# Side-chain changes in a minibinder against an N-acetyltransferase domain-containing protein

The target was an N-acetyltransferase domain-containing protein.

Target sequence: MQIRHADLDSPAFAALLGEHRAAMQATAPAESQHALDLDGLRHPDVRVWTLHDGDALLGCGALQRLDGAHAEIKSMRTARAHLRKGVARTMLEHLLAEARASGYRCVSLETGSMAYFEAARRLYAAFGFTECAPFGRYTADPNSIFMTLELQGAHAHAADR

Starting binder: GEPFSPMTQAEFNAFGREVDFQAFLRALLAEDGEERMREILEGLSPRQQRKMLRALVYVDLKFGFIDFEDIAFVAEFVRRN

A model of the two together, with the target as the first chain:
């Protein structure tokens, strides 16, 4: 599997987003289907990557700059539900490496509080994320758990692993 | 039919009080999840089935990790009615 910068204009990326749009076409007009719109992913504070296996696009994930020291992980998607294939893990490893390389001191995210998202919360916890207060423009939401990770990458050299 | 817009947080919370959305999400995790999803959807009105699809999309947009195949399964139910 290979990570690449997302080609937001590619037919494969449009098809990945179109999987959601195709599911909505039975009930949703085209303008509402653009709620996952490329405009949000094109924002200058948002960096998007895709995960590939040969020519197959497996998923995507994004890192949004909140300020000079803080980034948010967003838009984690898979073309198939294959947690045991490591799509989400591979993307998360990459996003954290990019956040460290970019000089961020912490990375935060929003995940679901529902039982369905327990696996996602366990994945984030395995990477060292811990629950935190709502960050940025978020407010408390009973459906949300906010998690954060301090990037000890700048301190990692001092810790002499 | 109904306007086809993304669900708001208020609409999502109201839907969760209208139907047991968390039970539906648990069905996605079950071994016989497709059968459980079908049973739940068959007990819903066409309007409620459309709201279920909108709620799944809302959750997927907000948190990720909803399997596209599960969204497609619900979309097919909505399309048939």
């Amino acid at each position: 599997m290979q990570i690449r910068h997302a080609d937001l204009d590619s037919p494969a990326f449009a098809a990945l987003l179109g999987e959601h749009r195709a599911a909505m076409q039975a009930t949703a007009p085209a303008e509402s289907q653009h709620a996952l719109d490329l405009d949000g992913l094109r924002h200058p504070d948002v960096r998007v990557w895709t995960l590939h296996d040969g020519d197959a696009l497996l998923g995507c994930g994004a890192l949004q700059r909140l300020d000079g020291a803080h980034a948010e992980i967003k838009s984690m998607r898979t073309a198939r539900a294959h947690l045991r294939k490591g799509v989400a893990r591979t993307m998360l490893e990459h996003l954290l490496a990019e956040a460290r390389a970019s000089g961020y001191r912490c990375v935060s995210l929003e995940t679901g509080s529902m039982a369905y998202f327990e696996a996602a919360r366990r994945l984030y916890a395995a990477f060292g994320f811990t629950e935190c207060a709502p960050f940025g423009r978020y407010t408390a939401d009973p459906n949300s758990i906010f998690m954060t990770l301090e990037l000890q990458g700048a301190h990692a050299h001092a810790a002499d692993r | 039919g109904e306007p086809f817009s993304p669900m708001t947080q208020a609409e999502f919370n109201a839907f969760g009080r209208e139907v047991d959305f968390q039970a539906f999400l648990r069905a996605l995790l079950a071994e016989d999840g497709e059968e459980r999803m079908r049973e739940i959807l068959e007990g819903l009105s066409p309007r409620q089935q459309r709201k279920m699809l909108r709620a799944l999309v809302y959750v997927d947009l907000k948190f990720g990790f909803i399997d596209f195949e599960d969204i497609a399964f619900v979309a097919e139910f909505v399309r048939r009615n």

All structures and binding outcomes were computed, and none was confirmed by measurement.

## Candidate 1

With F63Q and E69W, predicted binding was greatly diminished. Binder F63 had nestled against target E110, T111, G112, M114, F117, N143 and S144, while E69 had only grazed target R80. No reliable pose was obtained, but glutamine is probably a poor substitute for such an enclosed ring.

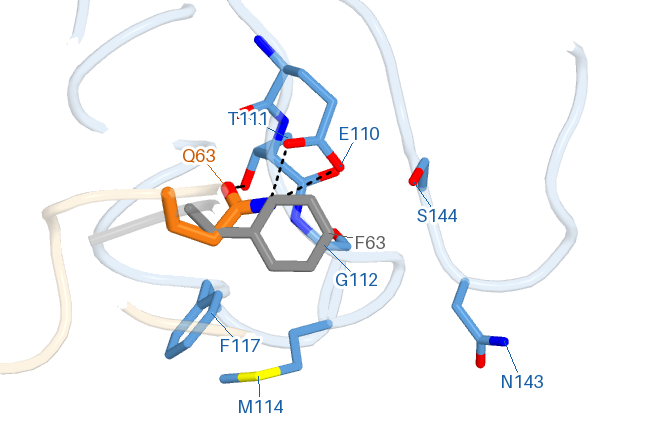
F63Q (old side chain gray, new orange) beside target E110, M114, F117 and N143 (blue). These views use one predicted model apiece and draw its polar contacts as dashes; the description keeps to bonds found in a majority of the models.

## Candidate 2

F68Q was predicted to make the binder bind worse. Binder F68, in helix 5, had rested against target H20. The variant could not be placed with confidence, so lost ring packing is only a possible explanation.

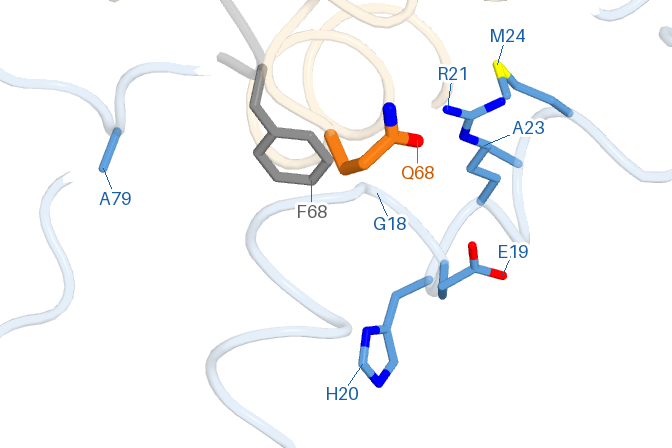
F68Q near target G18, E19 and H20.

## Candidate 3

Against Q22K and F63W, the starting design remained the better predicted binder. Binder Q22 and F63 had both contacted target M114, and their replacements could not be reliably positioned. Tryptophan may be too large for the F63 site, although the added charge could also have mattered.

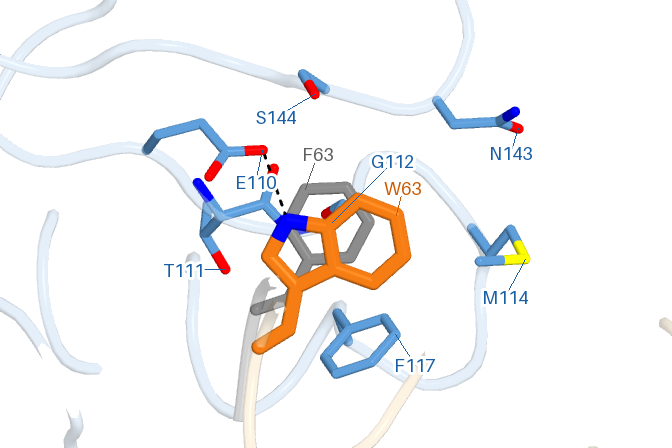
F63W beside target E110, M114, F117 and N143.

## Candidate 4

Once the binder acquired L25F and L61A, the modelled complex was less stable. Binder position 25 still met target M114 and Y116, while position 61 exchanged a marginal contact with target R77 for one with H34. The pose shifted, and binder V59 gained target M114, but F63 lost it and F65 lost target A120, suggesting disturbed hydrophobic packing.

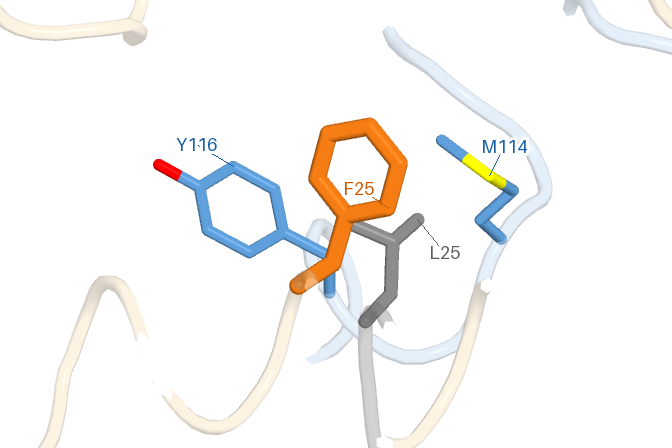
L25F beside target M114 and Y116.

## Candidate 5

In the presence of A72L and R79W, predicted binding appeared unaffected. Neither helix 5 position had engaged the target steadily. Binder L72 now grazed target A23, and W79 lay against target A23, A26 and T27, hydrogen-bonding to the A26 backbone. These extra contacts brought no evident benefit, and the starting design was retained.

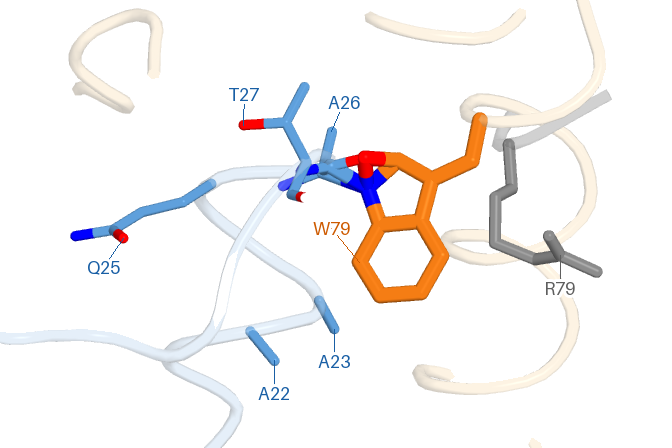
R79W beside target A23, A26 and T27.

## Candidate 6

R50Y and D60Q were predicted to make the binder bind far worse. In helix 4, D60 had formed a salt bridge with target R77, whereas R50 had no steady partner. Removing the negative charge is the likelier cause, though no dependable pose was available.

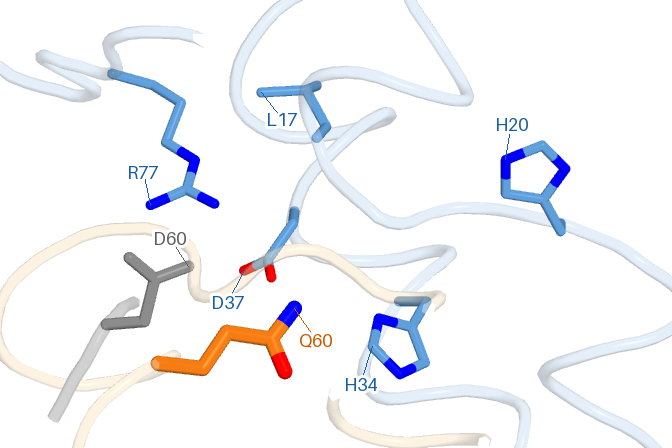
D60Q near target L17, H20 and R77.

## Candidate 7

With G33H, the starting design was outperformed in predicted binding. Glycine in helix 3 had made no steady contact, but histidine lay against target R80, plausibly offering its ring to the flat arginine group. Binder F4 also gained target M24. G33H was carried forward.

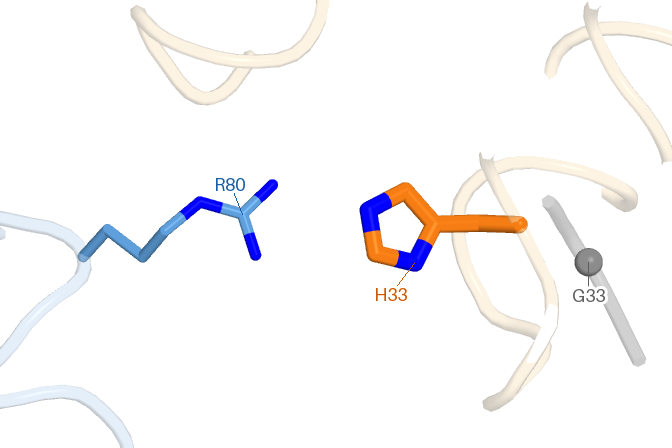
G33H beside target R80.

## Candidate 8

After P3E, Q9P and V57L, the modelled complex was less stable than with the best design so far. Binder V57 had contacted target H20, P3 had grazed target A28, and Q9 had brushed target A140 and D141. No replacement held a steady contact. Lost packing or proline strain in helix 1 could be responsible.

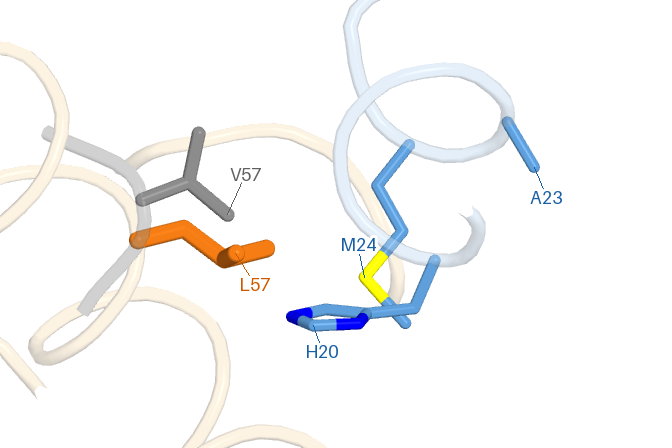
V57L near target H20, A23 and M24.

## Candidate 9

With G16Q, F65G and F68Q, predicted binding was enhanced, and all three were kept. Binder Q16, in helix 1, added a hydrogen bond to target N143. Loop residue G65 gave up packing against target M76 and A120 but preserved the backbone hydrogen bond to Y116. Binder position 68 went from packing against target G18 and E19 to light contacts around H20. F68Q alone had been unfavorable, so its partners apparently offset or altered its effect.

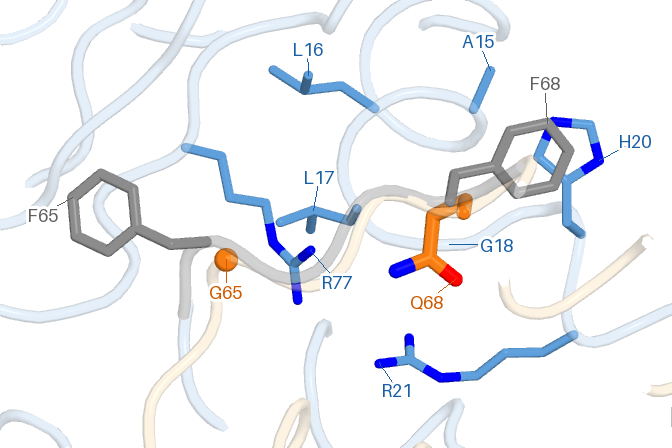
F68Q and F65G with target L17, G18, H20 and R77.

## Candidate 10

D60G was predicted to make the binder bind worse. The salt bridge to target R77 gave way to a backbone hydrogen bond, and binder A75 lost target A23. As with D60Q, this suggests that R77 favors an acidic partner, though glycine may also loosen helix 4.

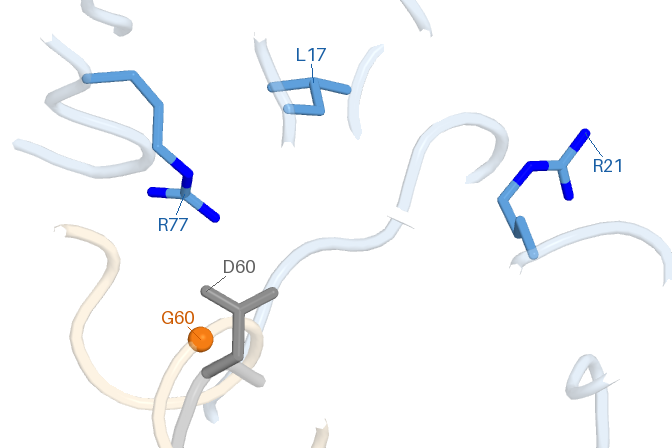
D60G near target L17, R21 and R77.

## Candidate 11

With Q9R, the best design so far was only matched in predicted binding, and stayed in place. Glutamine had skimmed target D141 and P142, whereas arginine formed a salt bridge with D141 and a hydrogen bond to the A140 backbone. Binder A75 lost target A23, perhaps offsetting these gains.

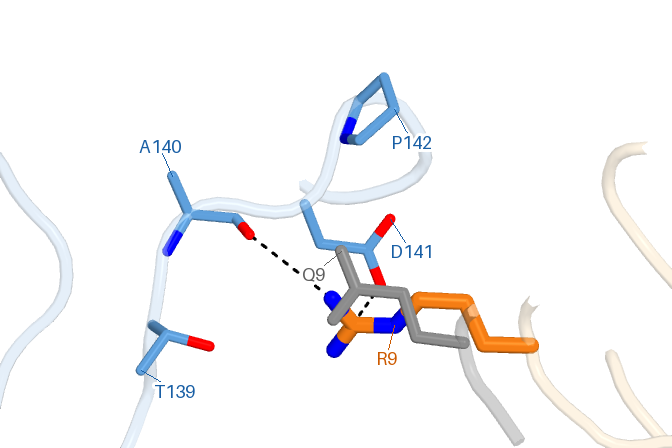
Q9R beside target A140, D141 and P142.

## Candidate 12

With L25M, H33Y and G64M, the modelled complex was about as stable as before, and none was kept. Binder Y33 preserved packing against target R80, and loop residue M64 settled against target S75 and R77, where glycine had made little contact. Target M114 gained binder F21 but lost positions 12, 25 and 63, so gains and losses may have cancelled.

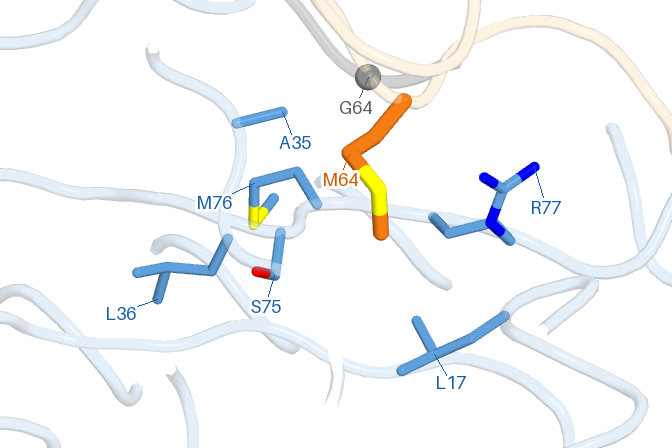
G64M beside target S75, M76 and R77.

## Candidate 13

In the presence of Q16N and D70Y, predicted binding was diminished. Binder N16 still hydrogen-bonded to target N143. Y70, however, lost the salt bridge to target R80 and merely grazed Y116, while binder H33 and D67 also lost contacts with R80. Disruption around that arginine is the more plausible cause.

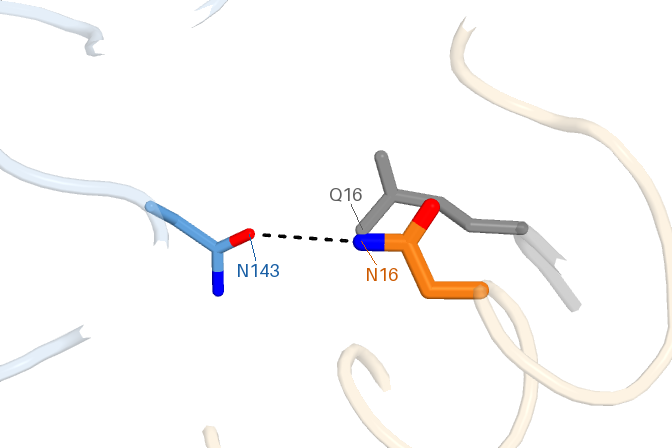
Q16N beside target N143.

## Candidate 14

L25W and Q68D were predicted to make the binder bind far worse. Binder W25 retained target M114 and Y116, although Q22 lost M114. D68 engaged target G18 and H20 more closely than glutamine had, hydrogen-bonding to H20. The contacts do not explain so large a decline.

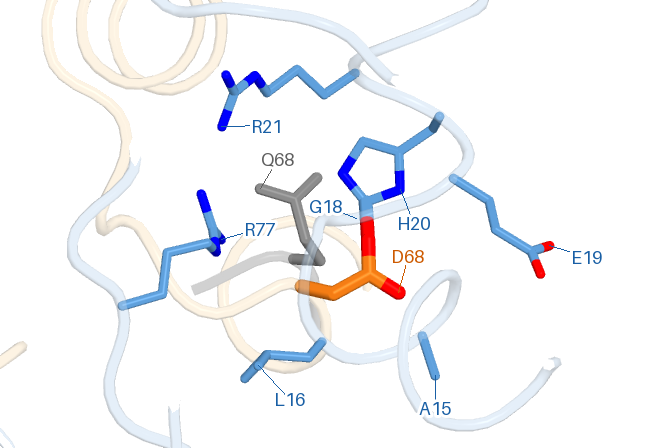
Q68D near target G18, E19 and H20.

## Candidate 15

F4V, V57R and I66V roughly matched the best design so far in predicted binding and were not adopted. Binder position 4 lost target M24, T27 and A28, position 57 lost a faint contact with M24, and position 66 loosened against target Y116. These contacts appeared dispensable in this combination.

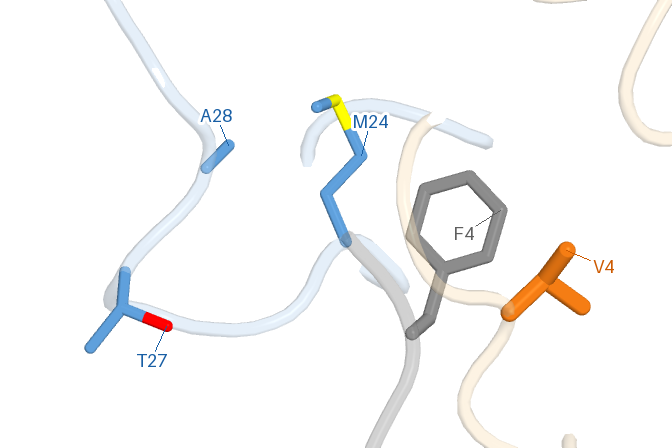
F4V near target M24, T27 and A28.

## Candidate 16

Once the binder acquired K62F, E69I and D70M, the modelled complex was far less stable. Binder K62 had formed salt bridges with target E110 and D141, but F62 met target S32, Q33 and H34 in a shifted pose. M70 touched target R80 without the former salt bridge, and position 69 remained unengaged. Losing charge pairs at two sites probably contributed.

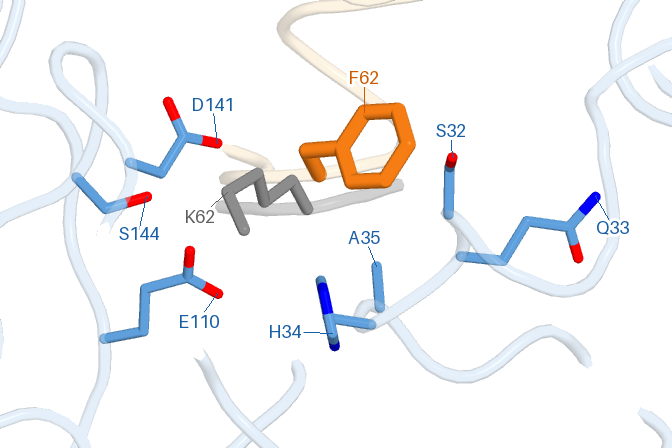
K62F with target S32, Q33, H34, E110 and D141.

## Candidate 17

With F4L, predicted binding appeared unaffected, and the change was not kept. The pose shifted, and this binder loop position lost its packing against target M24 and A28 and its backbone hydrogen bond with T27. As with F4V, the ring seemed to contribute little.

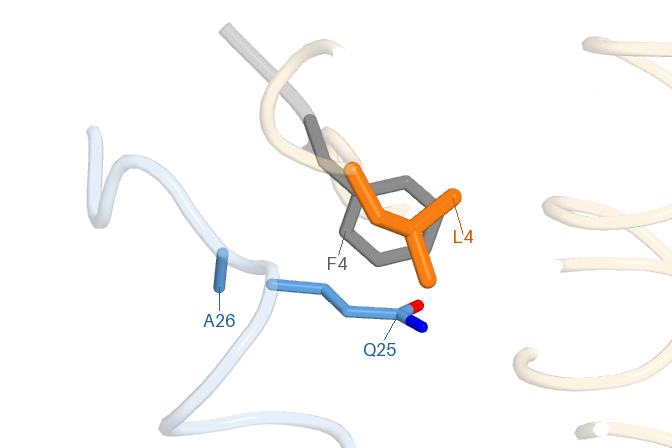
F4L near target Q25 and A26, with the old binder laid onto the new pose.

## Candidate 18

R26M and D67P were predicted to make the binder bind better, and both were kept. In helix 2, R26 had lacked a steady partner, whereas methionine lay against target A115 and Y116. Loop residue P67 still touched target R80 despite losing aspartate's salt bridge and hydrogen bond, and binder E69 also reached R80. New nonpolar packing or a stiffer loop may have helped, but neither change was tested alone.

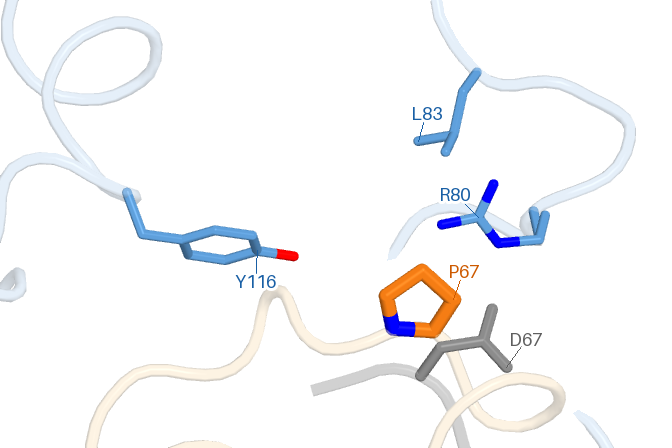
D67P near target R80, L83 and Y116.

## Resulting design

Candidate 18 was the overall best, carrying G16Q, R26M, G33H, F65G, D67P and F68Q. Its predicted binding was far better than that of the starting design.

Final sequence: GEPFSPMTQAEFNAFQREVDFQAFLMALLAEDHEERMREILEGLSPRQQRKMLRALVYVDLKFGGIPQEDIAFVAEFVRRN

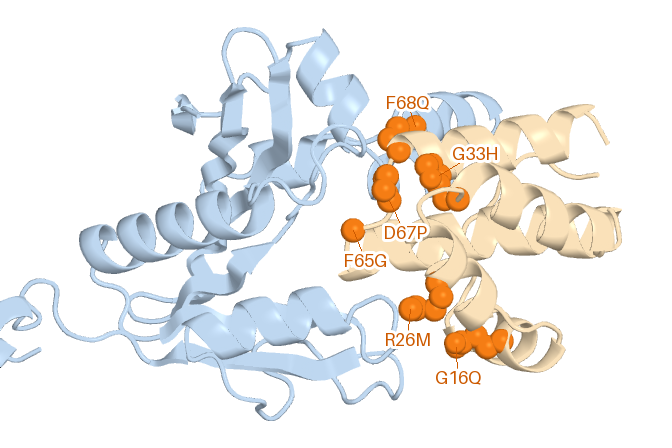
The final complex, with the target pale blue, the binder pale orange and side chains that differ from the start as orange spheres.

## What the target favors

The predictions favored a nonpolar center, with binder F63 and V59 against target F117 and binder L25, M26, L28, L29 and I66 around target Y116. Complementary charges flanked it: binder D60 with target R77, K62 with target E110 and D141, and D70 with target R80. A ring at binder position 33 suited target R80, and amides at positions 13 and 16 hydrogen-bonded to target N143.

The predictions disfavored removing those charges, replacing binder F63 with glutamine or tryptophan, and placing aromatic residues at position 25, although among these only D60G was tested alone. Binder position 4 tolerated smaller side chains, and extra contacts from positions 9, 64 and 79 brought no clear predicted gain.